# Minibinder design against a DnaJ domain protein

The target is a DnaJ domain protein from Cyanophyceae.

Target sequence: MVRQLQPPPRLSVKELQKAIYNHFGVKNAAELRKSASFKLATSGMGKLSLSNIDDLERIYRQHIGILPNEEGEEGYGCINGINIFKYDLPWRVFGLDPDRATNEDIKAAFYRLSKIYHPDSPTGDDKIFQRLTLFYKSLTEKFEQWL

Starting binder sequence: MISLLEFLERVQEAYERLESEGAEREPEAIVRAAKSAGPEEVSGESREKARRLIEILEKNPSKRKEFIKMLRVVKSRGYNPYYFKQLIKLFLEE

In silico complex, binder last:
């Protein structure tokens, strides 16, 4: 008997807010806005409204996890069970453990994905490759810029 | 001698070892991690920032928890140098 697949519903504004407050260890929006860890987490995201569902989902995707209605997403741009245009999760996309991965591991993972997605490849895709390159840079652009 | 970023990397590595041992529940674990990372090995003017960071952590228990949360953000962003730079800016600006 084949199980019927039904995607979970989209989280509500209130559900998203509660998840975010719990994740950052605060009780409400006022405490969240004062939190240095939240300011750090959102520093590259521009202006955000804590009452806008799209902005709340952006925060959720980046810092909490995969939205229930987007788990196991398939199709264009999906690698290792996530849509790489919705999620900034380079370690998962590269299949690496951030606690153990070396620079060599990161380079090897990028090389493997590049063989598939580089625009010169028969299976290549310019937008996916550009996104993978940004992930690679986010993991390898390091402390030399400070020296 | 080490850079301020190398110092912060050492702090994060030391704290993660304490987490793996189950010691993160101790309120002074992050202070021990920061002290073990070699703040006096930091070169130049950045040594004062390393000393300042440790002083803040020693004197302000509420800031220890916030610093730990900030380190978790950096980890979630792949240890990206941008987020280490932002952490320093936010934590030391007071």
């Amino acid at each position: 008997m084949v199980r019927q697949l039904q995607p979970p519903p989209r989280l509500s504004v209130k559900e998203l807010q509660k998840a975010i407050y719990n994740h950052f260890g605060v009780k409400n929006a006022a405490e969240l806005r004062k939190s240095a860890s939240f300011k750090l987490a959102t520093s590259g995201m521009g202006k955000l409204s804590l009452s806008n569902i799209d902005d709340l989902e952006r925060i959720y995707r980046q810092h909490i996890g995969i939205l229930p209605n987007e788990e196991g997403e398939e199709g264009y741009g999906c690698i290792n069970g996530i849509n790489i245009f919705k999620y900034d999760l380079p370690w998962r996309v590269f299949g690496l453990d951030p606690d153990r991965a070396t620079n060599e591991d990161i380079k090897a993972a990028f090389y493997r994905l590049s063989k598939i997605y580089h625009p010169d490849s028969p299976t290549g895709d310019d937008k996916i490759f550009q996104r993978l390159t940004l992930f690679y840079k986010s993991l390898t652009e390091k402390f030399e810029q400070w020296l | 001698m080490i850079s301020l970023l190398e110092f912060l990397e050492r702090v994060q590595e030391a704290y993660e070892r304490l987490e793996s041992e189950g010691a993160e529940r101790e309120p002074e674990a992050i202070v021990r991690a920061a002290k073990s990372a070699g703040p006096e090995e930091v070169s130049g003017e950045s040594r004062e920032k390393a000393r300042r960071l440790i002083e803040i952590l020693e004197k302000n228990p509420s800031k220890r928890k916030e610093f730990i949360k900030m380190l978790r953000v950096v980890k979630s962003r792949g240890y990206n140098p941008y987020y280490f730079k932002q952490l320093i800016k936010l934590f030391l600006e007071e």

The structures and the effects below, judged at the binding interface, are all computed predictions, not measurements.

## Step 1: aspartate in place of Glu16 and Glu66

This step put aspartate in place of Glu16 (helix 1) and of Glu66 (helix 4). Together, the mutations were computed to be unfavorable against the starting design, and neither was kept. Glu16 had sat near the target's Asp99, a like charge. Glu66 had hydrogen-bonded the target's Ser35 and Ser37 and the backbone of Ala36 and Ser37, while resting against Ala36. The new complex was not modelled with confidence, so its contacts cannot be read. Aspartate keeps the charge but is shorter, so reach may matter at position 66.

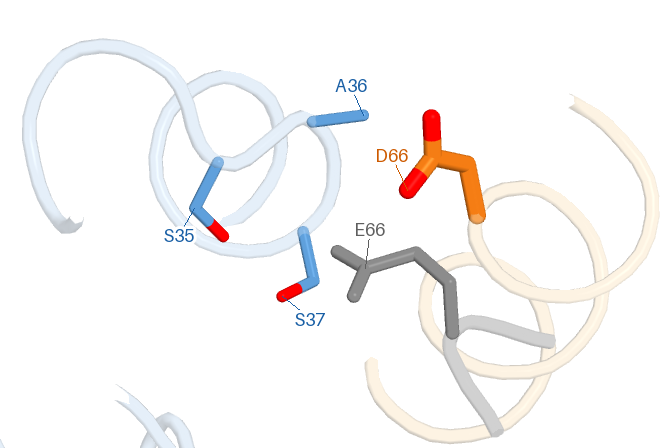
Aspartate (orange) in place of Glu66 (gray), with the target's Ser35, Ala36 and Ser37 in blue. These views use one predicted model apiece and draw its polar contacts as dashes; the text counts only contacts that most of the models share.

## Step 2: arginine in place of Leu5, alanine in place of Met70

Arginine in place of Leu5 (helix 1) came with alanine in place of Met70 (helix 4). The pair was computed to be strongly unfavorable, and the starting design remained the running best. Leu5 had nestled against the target's Phe143 and Trp146, and Met70 against its Ala36, Ser37 and Leu40. Once again the model gave no reliable placement. A likely reason is that arginine brought charge to a greasy, aromatic patch while alanine gave up most of methionine's bulk, though the two effects cannot be separated.

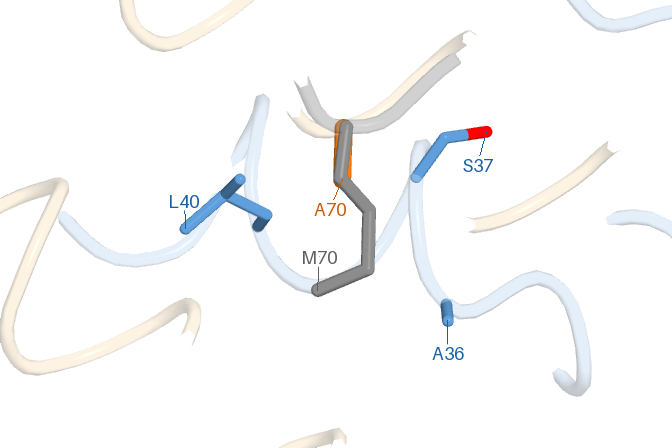
Alanine in place of Met70, with the target's Ala36, Ser37 and Leu40.

## Step 3: glutamine in place of Leu5, leucine in place of Glu66

Here glutamine replaced Leu5 and leucine replaced Glu66. The result was computed to be strongly unfavorable, so both mutations were dropped. Leu5 still had its aromatic neighbors, Phe143 and Trp146, in the running best, and Glu66 its hydrogen bonds around Ala36. No trustworthy pose emerged to show what replaced them. Glutamine is uncharged but polar, which probably suits the Phe143 and Trp146 patch poorly; how much leucine 66 contributed is unknown.

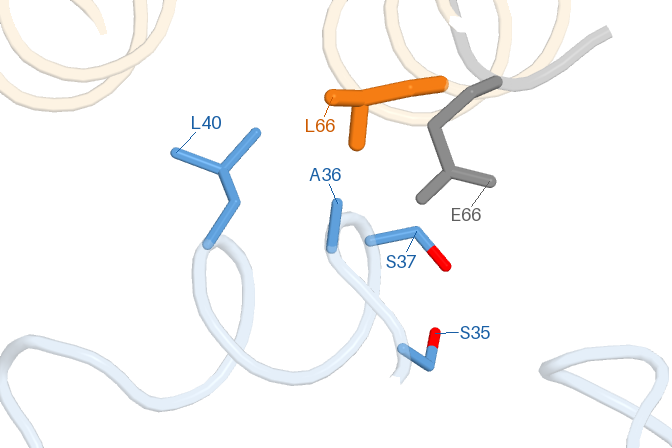
Leucine in place of Glu66, with the target's Ser35, Ala36, Ser37 and Leu40.

## Step 4: tyrosine in place of Phe84, isoleucine in place of Leu90

Both mutations, tyrosine in place of Phe84 and isoleucine in place of Leu90, lie in helix 5. The pair was computed to be favorable and became the new running best. Phe84 had no steady target contact, whereas Tyr84 rested against the target's Trp146. Leu90 had touched Lys39 and Leu40; Ile90 kept both and added Ala36. The extra nonpolar and aromatic contact may explain the gain, but the step does not say which mutation mattered more.

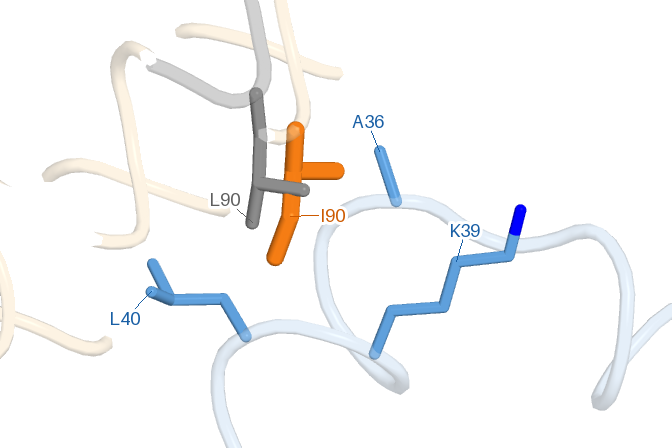
Isoleucine in place of Leu90, with the target's Ala36, Lys39 and Leu40.

## Step 5: glutamine in place of Glu9, serine in place of Met70

Glutamine took the place of Glu9 (helix 1), and serine that of Met70. This was computed to be unfavorable, and the running best stood. Position 9 had no steady target contact before or after. At position 70, methionine's contact with the target's Ala36, Ser37 and Leu40 faded to a marginal one, though the binder's Phe91 newly reached Ala36. Serine is small and polar, so the loss of nonpolar surface at position 70 is the likelier cause.

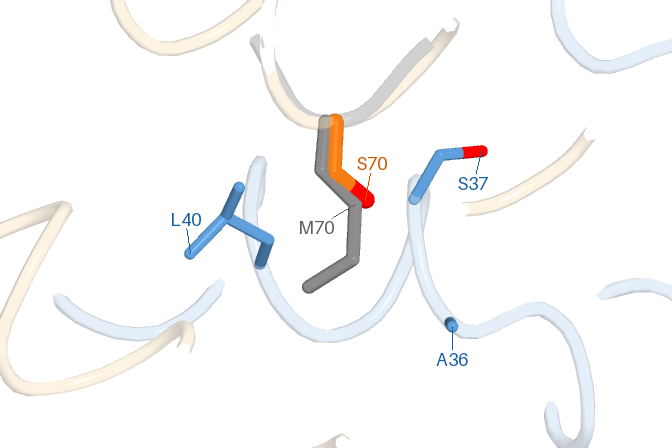
Serine in place of Met70, with the target's Ala36, Ser37 and Leu40.

## Step 6: isoleucine in place of Glu6, tryptophan in place of Tyr83

Isoleucine in place of Glu6 (helix 1) was paired with tryptophan in place of Tyr83 (helix 5). The model rated the combination unfavorable, and it was not carried forward. Position 6 had no steady target contact either way, and position 83 touched the target's Leu40 with either side chain. Elsewhere the binder even gained contacts: Leu4 and Leu8 with Trp146, and Pro81 with Lys142. The contacts do not explain this result.

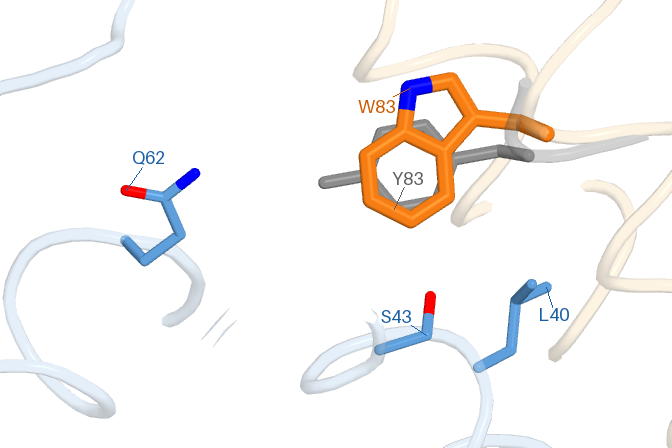
Tryptophan in place of Tyr83, with the target's Leu40, Ser43 and Gln62.

## Step 7: glutamine in place of Arg77, arginine in place of Tyr79

Glutamine replaced Arg77, in helix 4, and arginine replaced Tyr79, in the loop that follows. Together they were computed to be favorable, and both entered the running best. Arg77 had paired with the target's Asp88 and hydrogen-bonded the backbone of Gln62; Gln77 gave up that salt bridge but hydrogen-bonded Gln62 and His63. Tyr79 had no steady contact in the running best, while Arg79 lay against Trp91 and hydrogen-bonded the backbone of Ala101. A positive charge beside an aromatic ring is often favorable, which may be part of the gain.

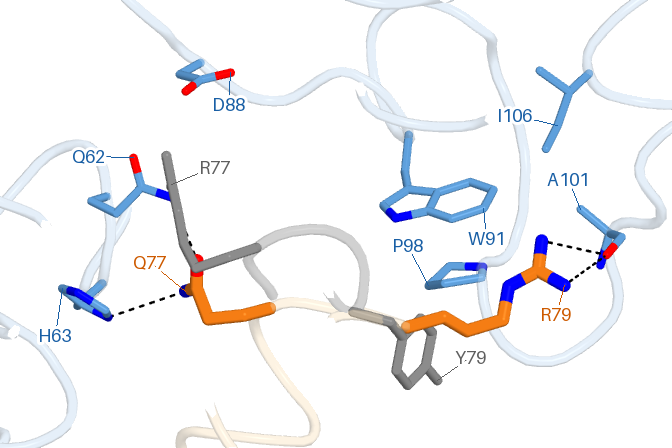
Glutamine in place of Arg77 and arginine in place of Tyr79, with the target's Gln62, His63, Asp88, Trp91, Pro98, Ala101 and Ile106.

## Step 8: aspartate in place of Glu66, isoleucine in place of Leu87

Aspartate in place of Glu66 returned, this time with isoleucine in place of Leu87 (helix 5). The pair was computed to be unfavorable and was set aside. Asp66 still touched the target's Ala36 but lost Glu66's hydrogen bonds to the backbone of Ala36 and Ser37. Position 87 met Leu40 before and after. Arg79 lost its contacts with Trp91 and Ala101, and Tyr82 its hydrogen bond to the backbone of Ser43, while the backbone of Gly78 gained one to Trp91. The lost Arg79 contacts may account for part of the result.

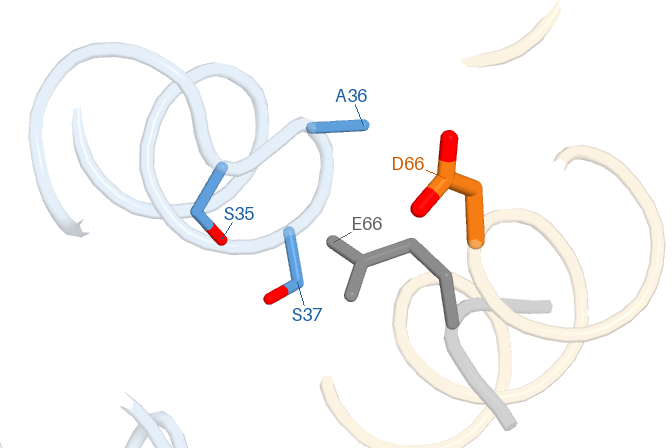
Aspartate in place of Glu66, with the target's Ser35, Ala36 and Ser37.

## Step 9: isoleucine in place of Glu6, tryptophan in place of Tyr83

The pair from step 6 was tried again, now beside Gln77 and Arg79. It was computed to be about neutral, and the running best stayed as it was. Ile6 again made no steady contact. Trp83 reached further than Tyr83, touching the target's Ala41, Gln62 and His63 as well as Leu40, but Tyr82 lost its hydrogen bond to the backbone of Ser43. Those changes may have offset each other.

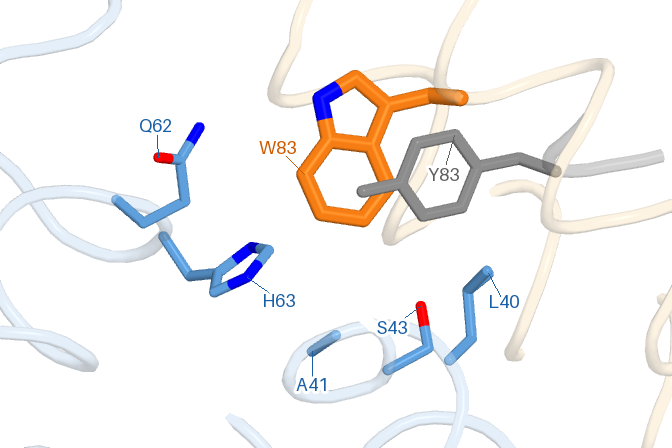
Tryptophan in place of Tyr83, with the target's Leu40, Ala41, Ser43, Gln62 and His63.

## Step 10: tyrosine in place of Leu4 and Gln86

Tyrosine replaced both Leu4 (helix 1) and Gln86 (helix 5). The change was computed to be strongly unfavorable, so neither tyrosine was kept. Leu4 had rested against the target's Trp146, and Tyr4 found no steady partner. Gln86 had only grazed Leu40 and Ser43, whereas Tyr86 settled against Ser43. Farther off, Lys75 lost its salt bridge with Asp99, and Arg79 its contacts with Trp91 and Ala101. Losing that charge pair probably hurt, though either tyrosine could be behind it.

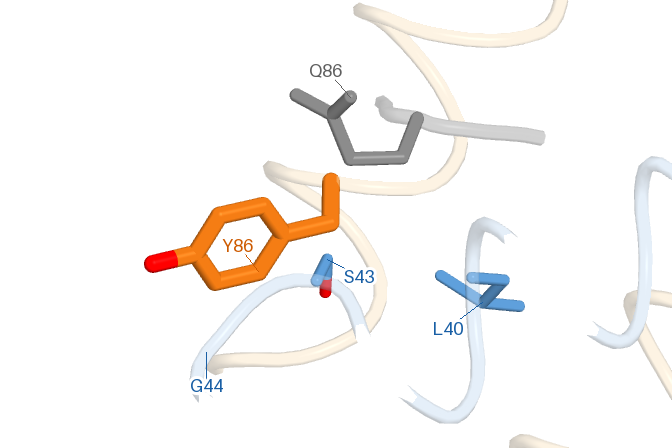
Tyrosine in place of Gln86, with the target's Leu40, Ser43 and Gly44.

## Step 11: asparagine in place of Gln86, methionine in place of Ile88

Both mutations, asparagine in place of Gln86 and methionine in place of Ile88, fall in helix 5. Their net effect was computed to be close to nil, and the running best was retained. Asn86 hydrogen-bonded the target's Ser43, which Gln86 had only grazed. Met88 lost the contact Ile88 had made with Trp146. The gain and the loss may have canceled.

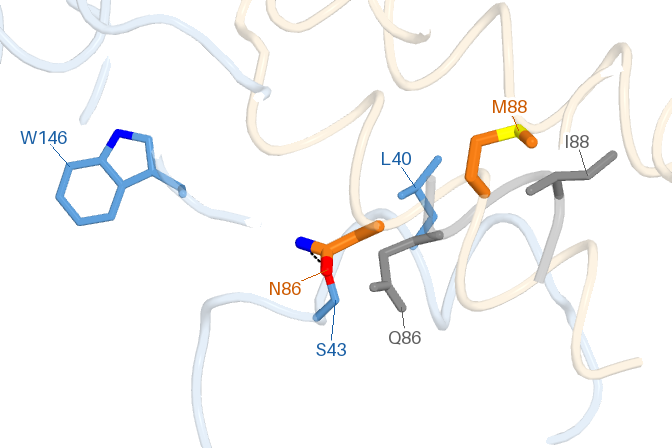
Asparagine in place of Gln86 and methionine in place of Ile88, with the target's Leu40, Ser43 and Trp146.

## Step 12: phenylalanine in place of Tyr83, valine in place of Ile88

Phenylalanine stood in for Tyr83 and valine for Ile88. This too was computed to make little difference, and neither mutation was adopted. Phe83 kept the contact with the target's Leu40 and added Ala41, while Val88 lost Ile88's contact with Trp146. Phenylalanine lacks only tyrosine's hydroxyl, so that group may matter little here.

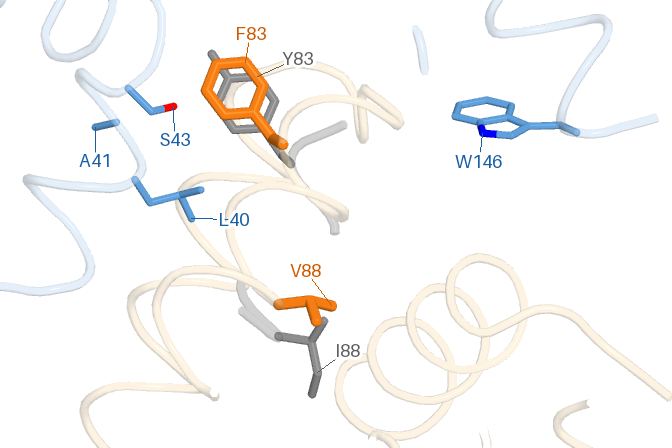
Phenylalanine in place of Tyr83 and valine in place of Ile88, with the target's Leu40, Ala41, Ser43 and Trp146.

## Step 13: glutamine in place of Glu66, tryptophan in place of Tyr83

Glutamine in place of Glu66 was combined with tryptophan in place of Tyr83. The pair was computed to be favorable and became the running best. Gln66 kept the contact with the target's Ala36 but not Glu66's hydrogen bonds to the backbone of Ala36 and Ser37. Trp83 touched Leu40, Ala41, Gln62 and His63. Leu4 gained Phe143, Pro81 gained Leu139, and Gln86 gained a hydrogen bond to Ser43; Gln77 lost its packing against His63, and Tyr82 its hydrogen bond to the backbone of Ser43. Tryptophan's larger aromatic surface may have helped, but glutamine's share is not isolated.

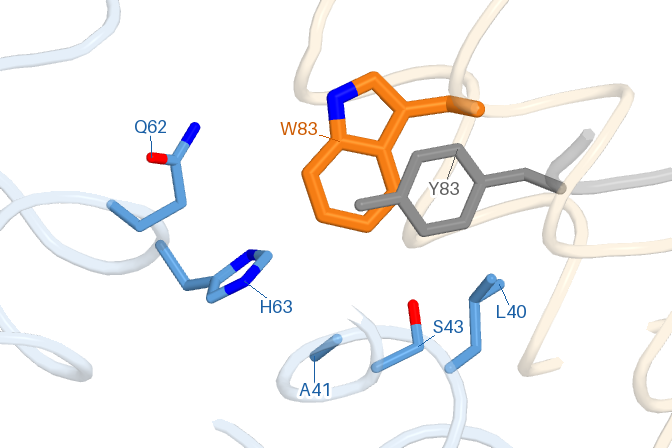
Tryptophan in place of Tyr83, with the target's Leu40, Ala41, Ser43, Gln62 and His63.

## Step 14: phenylalanine in place of Gln66, leucine in place of Lys75

In helix 4, phenylalanine replaced Gln66 and leucine replaced Lys75. The two were computed to be strongly unfavorable together, and the running best held. Gln66 had touched the target's Ala36, and Lys75 had formed a salt bridge with Asp99. The altered complex could not be placed reliably. Leucine has no charge to offer Asp99, a plausible part of the loss.

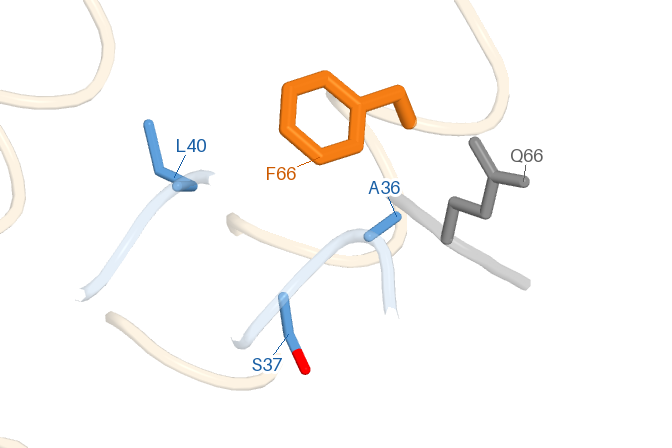
Phenylalanine in place of Gln66, with the target's Ala36, Ser37 and Leu40.

## Step 15: glycine in place of Ser46, tryptophan in place of Tyr82

Glycine took over from Ser46 (helix 3), and tryptophan from Tyr82 (helix 5). The step was computed to be unfavorable and went no further. Ser46's marginal contact with the target's Leu147 vanished, while Trp82 made firmer contact with Ser43 and Gly44 than Tyr82 had. Around them, Leu4 and Lys85 lost Phe143 and Pro81 lost Leu139, although Leu4 and Leu5 gained Trp146 and Gln77 regained His63. With contacts both won and lost, the cause is unclear.

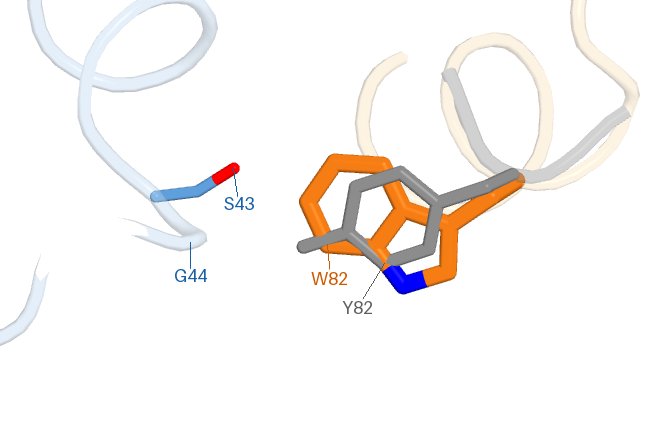
Tryptophan in place of Tyr82, with the old binder laid onto the new pose and the target's Ser43 and Gly44 drawn.

## Step 16: asparagine in place of Pro81, histidine in place of Tyr82

Asparagine replaced Pro81 and histidine replaced Tyr82, neighbors at the start of helix 5. This was computed to be strongly unfavorable, and both were rejected. The binder shifted on the target. Pro81's contact with Leu139 gave way to a faint one between Asn81 and Phe143, and His82 only skimmed Ser43. Leu4 and Leu5 lost Phe143, and Lys75 lost its salt bridge with Asp99; Gln77 regained His63. The lost charge pair and nonpolar contacts probably contributed, but the two mutations cannot be told apart.

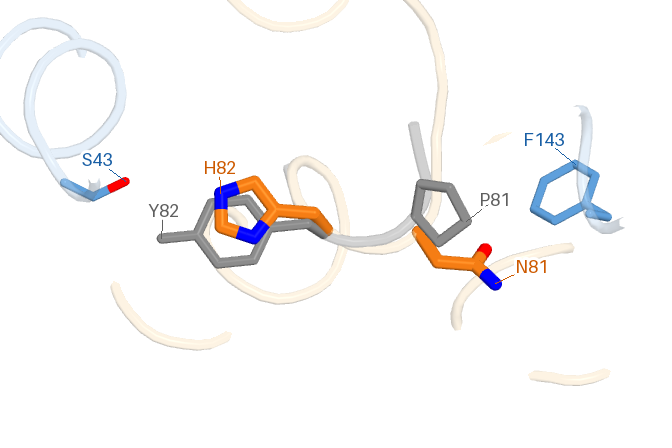
Asparagine in place of Pro81 and histidine in place of Tyr82, with the old binder laid onto the new pose and the target's Ser43 and Phe143 drawn.

## The overall best design

The design from step 13 finished as the overall best, computed to be far more favorable than the start. It carries Gln66, Gln77, Arg79, Trp83, Tyr84 and Ile90.

Final binder sequence: MISLLEFLERVQEAYERLESEGAEREPEAIVRAAKSAGPEEVSGESREKARRLIEILEKNPSKRKQFIKMLRVVKSQGRNPYWYKQLIKIFLEE

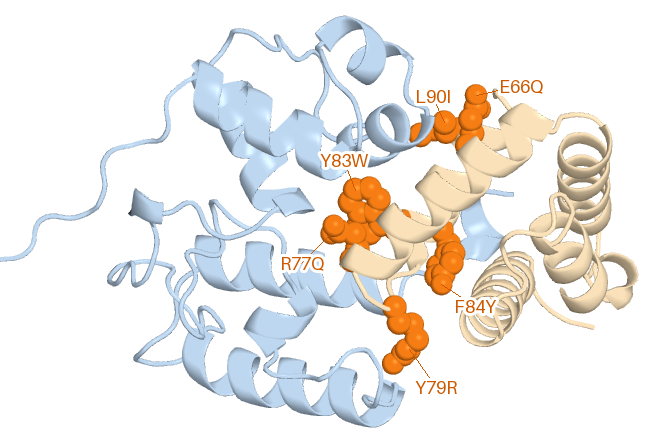
The whole final complex, with the target in pale blue, the binder in pale orange, and the side chains that differ from the start as orange spheres.

## What this target wants from a binder

The predictions favor a nonpolar core on helices 4 and 5. Met70, Val73, Trp83, Leu87 and Ile90 surround the target's Leu40. Position 70 wants bulk, since alanine and serine both accompanied losses. Position 83 favors a broad aromatic, but tryptophan's benefit depended on its context.

On helix 1, Leu4 and Leu5 meet the target's aromatic end, around Phe143. Both polar replacements at position 5 came with strong losses, so a nonpolar side chain looks safest there. Pro81, against Leu139, also seems worth keeping, though it was tested only alongside a change at Tyr82.

Polar contacts frame this core. Lys75 should stay positive to face Asp99: the salt bridge was also missing from two strongly unfavorable models in which Lys75 itself was unchanged. Gln77 suits Gln62 and His63, and Arg79 suits Trp91 and the backbone of Ala101. Position 66 seems to want a long polar side chain: glutamine was in a favorable pair, while aspartate, leucine and phenylalanine appeared only in unfavorable ones. Position 88 looks tolerant.

The main things to avoid are charged or polar groups against Phe143 and Trp146, small side chains at position 70, and loss of the positive charge facing Asp99. Because every step changed two residues, these remain predicted preferences, not isolated effects.